Target, a bacterial anti-sigma factor antagonist: MDLGLESSERDGFSVLAVSGEVDVATVPRLREQLHGLVAAGSTRIIVDLDSVDFLDSTGLGVLVGALKRVRSHDGTLSLVCTQPRIRKVFEVTGLTKVFDLFDSVDEAVAGTEG

Starting design, a 66-residue minibinder: PGLLDQVRAVWLEYADSGEYERGLRFLARRYSRAQLHEVIRLAQEEEPDPITRAGVRVNALAALEQ

Predicted complex (target, then binder):
């Protein structure tokens, strides 16, 4: 299964839509895309995981690294995910204490503008 | 330095660099599976910063998956 990455902008946020499988074989592309957004000056990032079929600890590690980098620039990185199976990965690893998970990009924008 | 201190230093070195995947391989080769499980527990109990705690725990989990 391949990884799909599509970036766009919404209301001053950089939105990265991720599809397919995030694992050790595909994670370098995700890391490079996130690093590229931060390097280009994006400080308000939404990672949309709603089309992700599989997410393991290597993908989580890339997301935490990106969060650390964005926070060093006083920015935000939040997640969109409605799939219970994927949300469970964040719950069992304790990452719901670190990431804000939203049900949609619209909610992520509204939740991080306040 | 203790086990948590060692693994935290690896995570801080590789967290947002182009070397993330090499850092995971380093952890998988340097530390036993028992040590990686212990780090996950120690980070949960002893690391106060939530982002650092998450990073250490997740990288140890990822190393176990190698």

The site is a mostly helical face of the target, with nonpolar residues such as L60, V64 and L95 and charged ones such as R31, D56 and R69. Helix 4 of the starting binder runs along it, placing I51 against target L67, K68 and R71, and V58 against target L60 and L95. Binder Y20 rests on target G61 and V62, while binder D16 and E21 form salt bridges with target R69 and R31, respectively.

Every structure and every effect on binding described here is computed, not measured. Each trial alters the incumbent, the best design so far, and is compared with it. Changes always refer to binder residues.

## Trial 1

G18P/G23Q gives a poorer predicted binder, so the starting design remains the incumbent. Loop residue 18 still grazes target R31 as proline, and position 23 in helix 2 has no lasting target contact either way. Binder W11 and D16 gain contacts, but Y20 loses its hydrogen bond to the target T58 backbone and E21 leaves target P28. Any cost appears to be indirect.

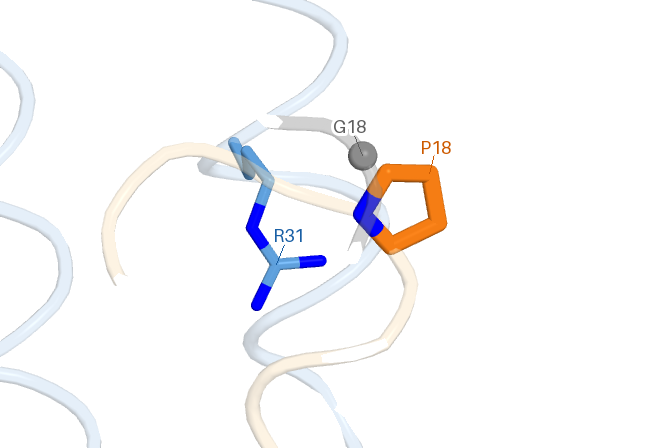
G18P near target R31, with the old side chain gray, the new one orange and target residues blue. Here and below, any dashes link polar atoms that lie close in one sampled model; the text counts only contacts that most of the models share.

## Trial 2

A15E/E21R/V58L is predicted to bind more weakly and is dropped. Binder E15, in the loop, gains hydrogen bonds to target R31 and H35, and L58 extends its contacts to target S57 and G61. Binder R21, however, gives up the salt bridge to target R31 and touches V24 instead. Putting a positive charge where an acid paired with arginine plausibly outweighs the gains.

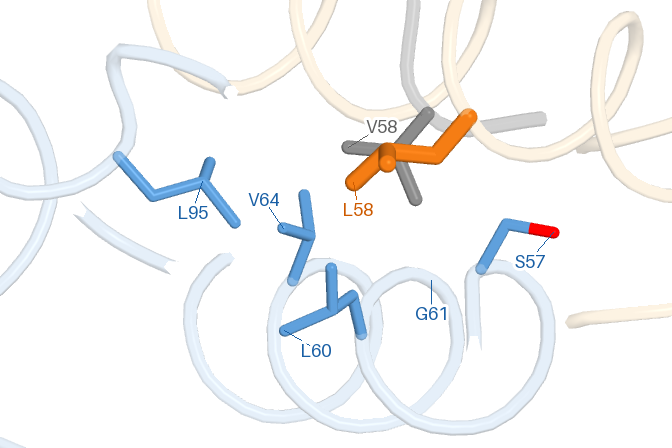
V58L with target S57, L60, G61, V64 and L95.

## Trial 3

G18P/Q44E/R57K comes out ahead in the prediction, and all three changes carry forward. In helix 3, binder E44 forms a salt bridge with target K97, where glutamine had no lasting contact. Binder K57 preserves the hydrogen bond to the target T93 backbone, and P18 again grazes target R31. The new charge pair is the likeliest benefit, although it is not isolated.

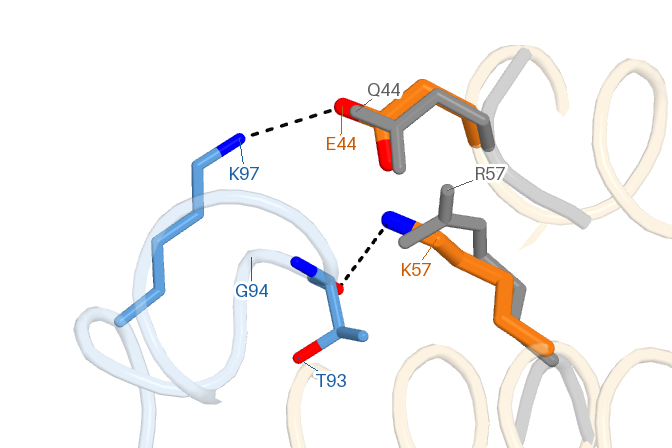
R57K and Q44E with target T93, G94 and K97.

## Trial 4

With G55R/L61V, the design falls far behind in the prediction, and no reliable complex is obtained. In the incumbent's helix 4, G55 lies close to target V64 and L61 rests against target T93. Arginine may not fit where glycine sat, and valine is shorter than leucine and less suited to a helix.

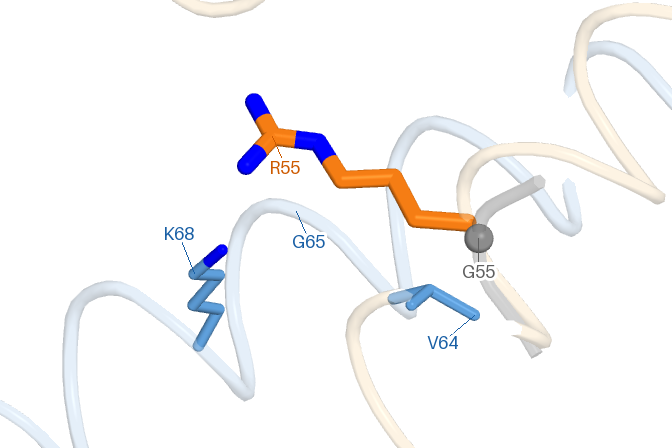
G55R with target V64, G65 and K68.

## Trial 5

A15V/G55A is a much poorer predicted binder. Binder V15 makes firmer contact with target G65, A55 skims target V64 as glycine did, and binder L24 loses target T58. These small differences do not explain so large a drop, though added bulk at either close approach could hinder seating.

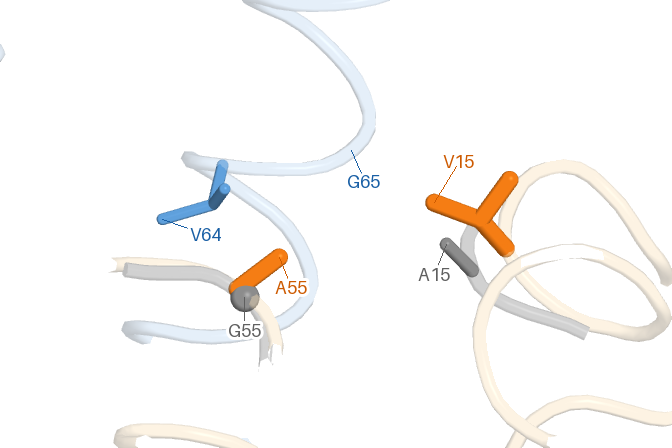
A15V and G55A with target V64 and G65.

## Trial 6

E21Y/L24Q/I51Q is predicted to bind far more weakly, and its placement on the target is uncertain. The changes remove the acid paired with target R31, the leucine against target T58, and the isoleucine against target L67, K68 and R71. Losing a charge pair while making two nonpolar contacts polar probably undermines several parts of the interface together.

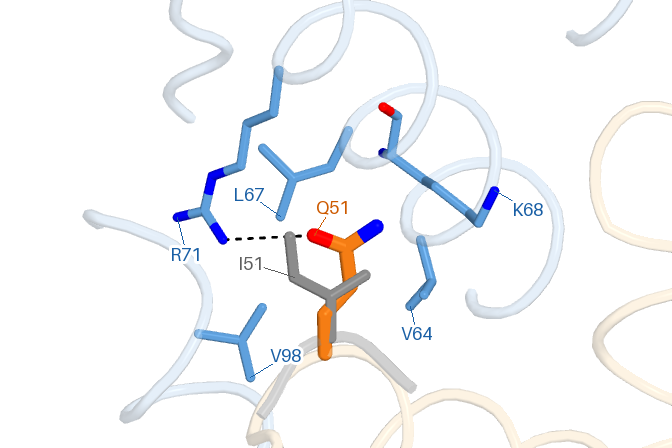
I51Q with target V64, L67, K68, R71 and V98.

## Trial 7

Y20R/E44W/A62G comes out far behind in the prediction. Binder R20 hydrogen-bonds to the target S57 backbone but abandons the ring's contact with target G61 and V62. Binder W44 cannot maintain the salt bridge to target K97, and G62 only brushes target S57, against which alanine sat. Each loss could contribute, and glycine may also loosen helix 4.

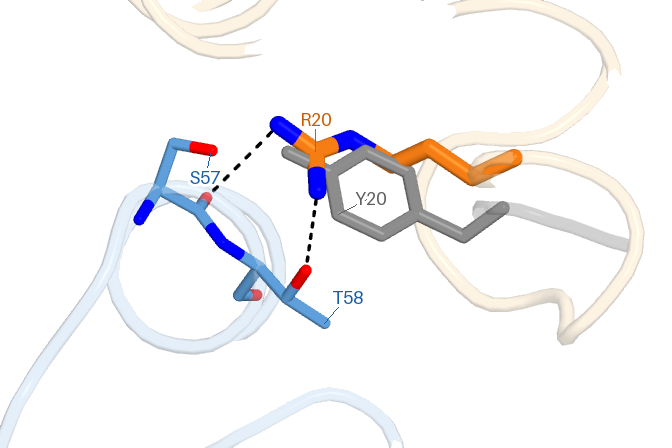
Y20R with target S57 and T58, the old binder overlaid on the new pose.

## Trial 8

A15Q/G55R/L61Q yields a far poorer predicted binder with no dependable pose. Larger side chains replace binder A15, near target G61 and G65, and binder G55, near target V64, while the leucine against target T93 turns polar. G55R is shared with trial 4, suggesting crowding, but both trials also replace binder L61.

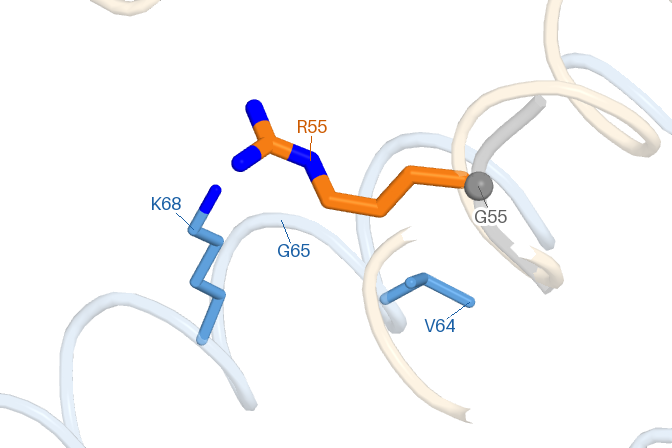
G55R with target V64, G65 and K68.

## Trial 9

For S17W/E21Q, predicted binding is much weaker. The backbone hydrogen bond from binder loop residue 17 to target R31 disappears, and tryptophan offers little contact in return. Binder Q21 hydrogen-bonds to the target V24 backbone but lacks the charge for a salt bridge. Losing both holds on target R31 is a plausible cause.

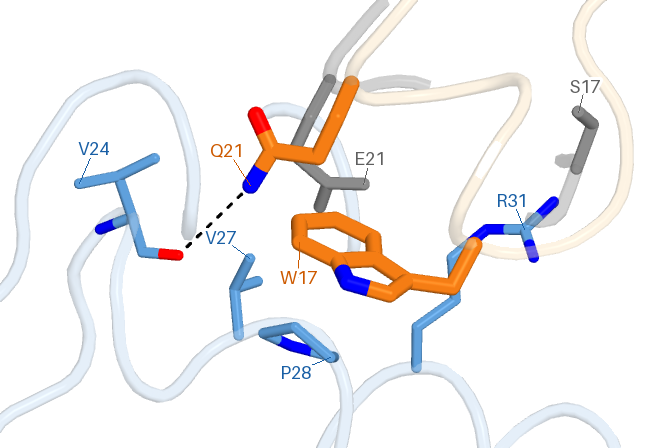
E21Q and S17W with target V24, V27, P28 and R31.

## Trial 10

P18L/V58W/Q66N ends up far behind the incumbent in the prediction. Binder L18 reaches target E32, and terminal N66 remains marginal. Binder W58 keeps valine's partners, target S57, L60 and L95, and adds T93. Yet binder Y20 loses target G61, L24 loses target T58 and E44 loses its salt bridge, as if the large ring props the surfaces apart.

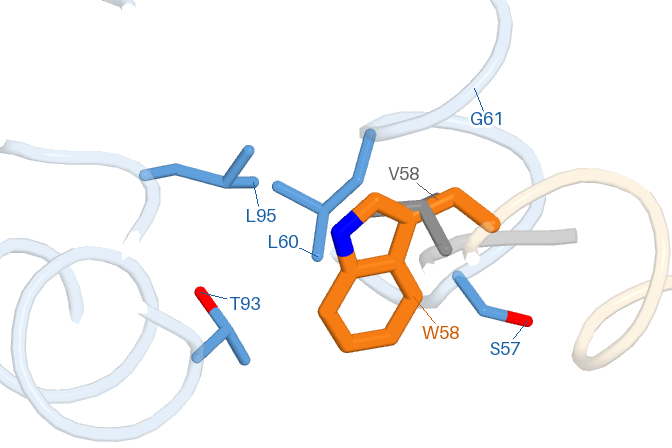
V58W with target S57, L60, G61, T93 and L95.

## Trial 11

D16Q/V58Q is predicted to bind much more weakly. Binder Q16 lies against target K68 and R69 but no longer forms the salt bridge with R69. Binder Q58 sets a polar amide against target L60 and L95, which are poor partners for it. Both changes stay in contact, so mismatched chemistry is the likely problem.

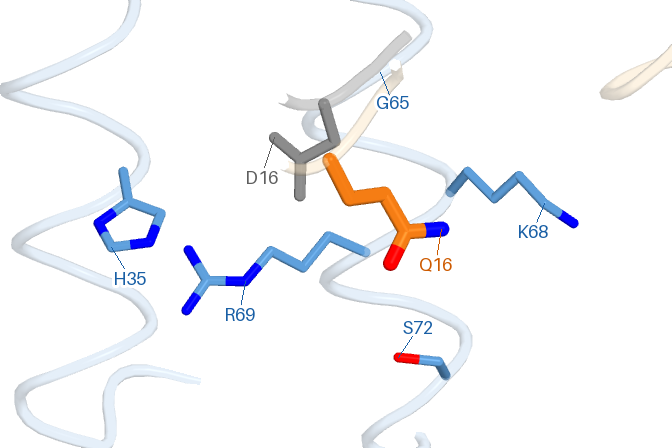
D16Q with target H35, G65, K68, R69 and S72.

## Trial 12

Y20F/G23Q produces a better predicted binder and becomes the incumbent. Binder F20 covers target G61 and V62 as tyrosine did, and the hydroxyl may be dispensable because the hydrogen bond to target T58 was already absent. Binder Q23 makes no lasting contact but could stabilize helix 2 relative to glycine. G23Q also appeared in trial 1, so its value is unresolved.

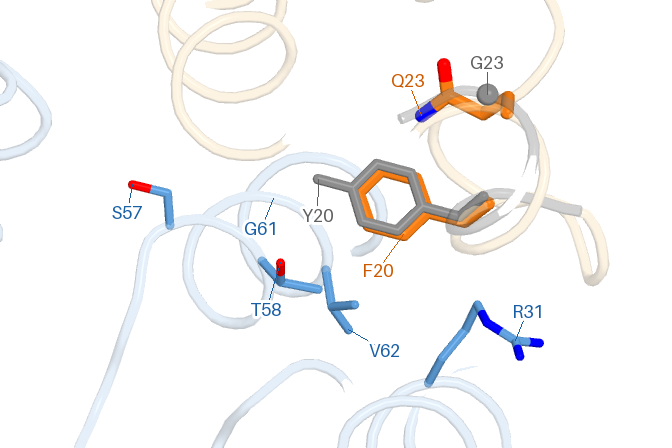
Y20F and G23Q with target R31, S57, T58, G61 and V62.

## Trial 13

With I51L/V58L/E65K, the design is a far poorer predicted binder. Binder K65 turns a like-charge approach to target D56 into a salt bridge, but forfeits glutamate's hydrogen bonds to target S57. Binder L51 trades target R71 for V64 and K68. Binder L58 spreads onto target G61 and V64, while F20 loses target G61, as the ring did in trial 2. Leucine at 58 may crowd it out.

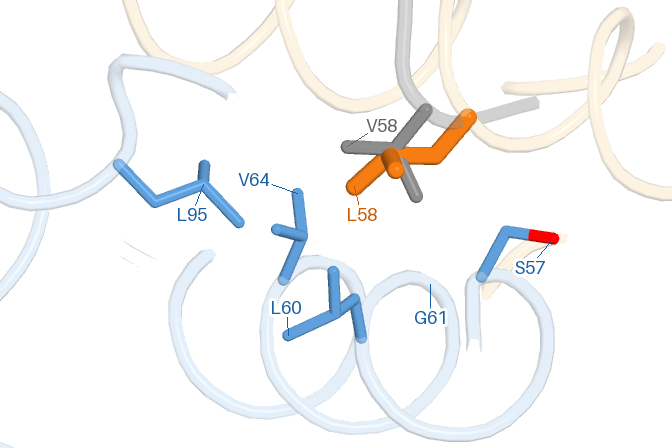
V58L with target S57, L60, G61, V64 and L95.

## Trial 14

E44D/L61A/E65N trails far behind in the prediction. All three side chains shorten. Binder D44 no longer pairs with target K97, A61 loses a light contact with target T93, and N65 loses the hydrogen bonds to target S57. The links from binder E21 to target R31 and binder K57 to target T93 also vanish. Reach seems to matter, even when charge is preserved.

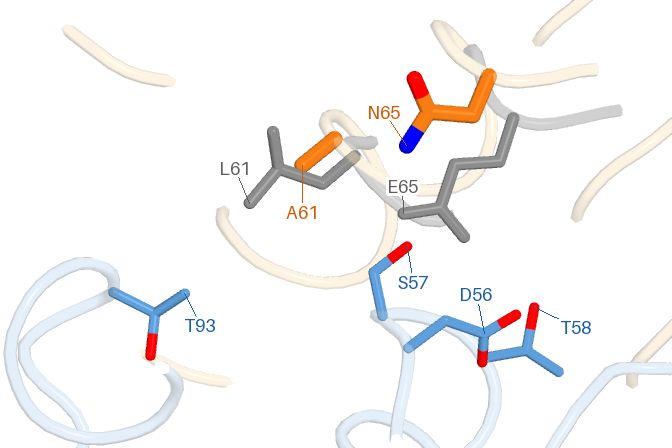
E65N and L61A with target D56, S57, T58 and T93.

## Trial 15

D16Q/F20L/L61A is predicted to bind far more weakly. This time binder Q16 has no lasting contact, again sacrificing the salt bridge to target R69. Binder L20 touches target T58 instead of G61 and V62, and A61 only skims target S57. A flat ring probably suits the surface over a glycine better than branched leucine does.

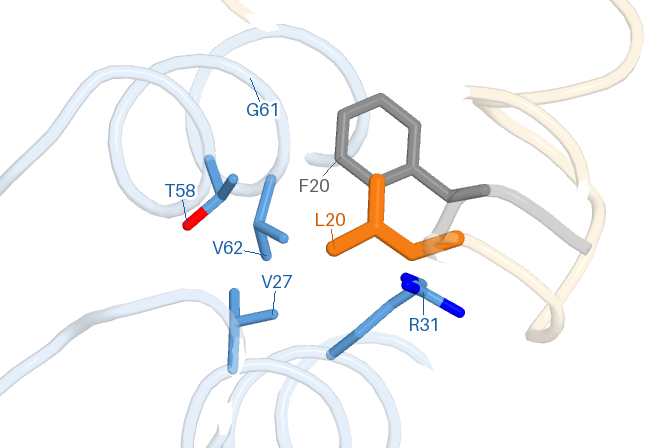
F20L with target V27, R31, T58, G61 and V62.

## Trial 16

F20Y/A28K/N59F is predicted to bind more tightly and takes over as the incumbent. The restored binder Y20 rests on target G61 but no longer on V62, and neither K28 in helix 2 nor F59 in helix 4 makes lasting target contact. Binder D16 gains hydrogen bonds to target H35, perhaps through a subtle change in the binder's shape. The gain cannot be credited to tyrosine alone.

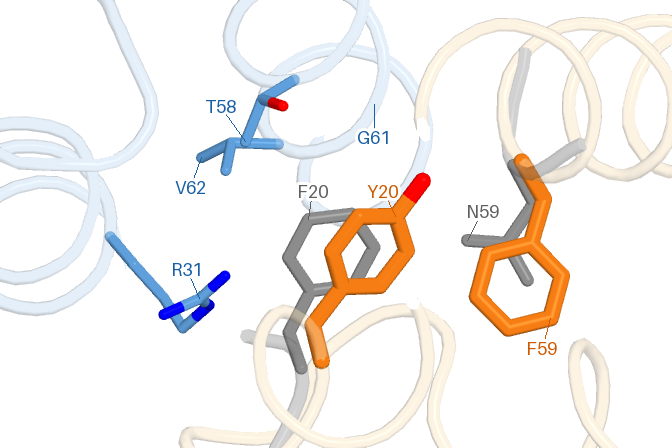
F20Y and N59F with target R31, T58, G61 and V62.

## Trial 17

A15L/A62R/E65R comes out far behind in the prediction. Binder L15 contacts target G65 and K68, and R62 hydrogen-bonds to target T58, but R65 loses the hydrogen bonds to target S57. The binder shifts, gaining polar links to target K68 while D16 loses target G65 and Y20 loses target G61. The added bulk may force this less favorable seating.

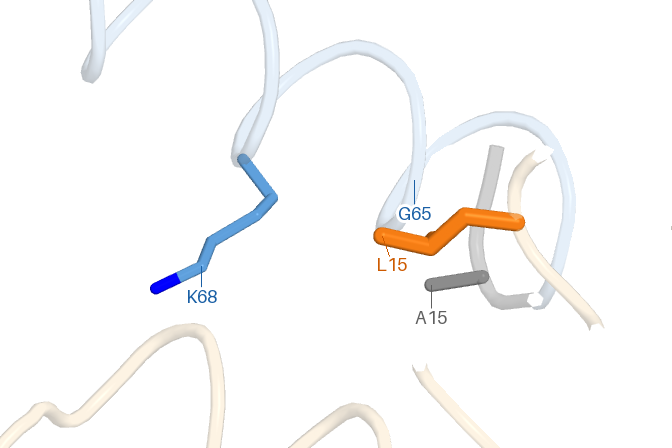
A15L with target G65 and K68.

## Final design

The best design comes from trial 16. It carries G18P/G23Q/A28K/Q44E/R57K/N59F and is a far better predicted binder than the start, with a confidently modelled interface.

Final sequence: PGLLDQVRAVWLEYADSPEYERQLRFLKRRYSRAQLHEVIRLAEEEEPDPITRAGVKVFALAALEQ

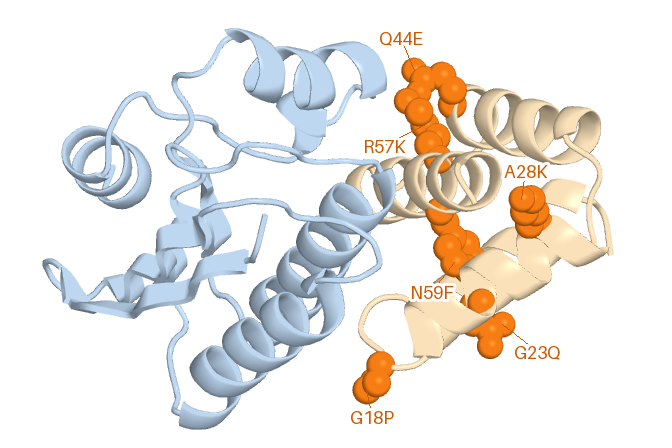
The final complex, with the target pale blue, the binder pale orange and side chains that differ from the start as orange spheres.

Because changes were always combined, preferences at single positions are inferences. The predictions favor a compact nonpolar core, with binder I51 against target L67, K68 and R71, V58 against target L60 and L95, and L24 against target T58. An aromatic ring at binder position 20, either tyrosine or phenylalanine, covers target G61.

Around this core they favor acids facing the target's basic residues: binder D16 for R69, E21 for R31 and E44 for K97. Binder K57 supplies a hydrogen bond to the target T93 backbone, and binder E65 is favored for its hydrogen bonds to target S57 despite the nearby target D56.

The predictions argue against neutralizing, reversing or shortening these acids, making the core polar, replacing binder L61, or enlarging binder A15, G55 or V58. At binder position 62, they favor keeping alanine. Extra contacts from a larger side chain repeatedly accompany weaker predicted binding when established contacts are lost.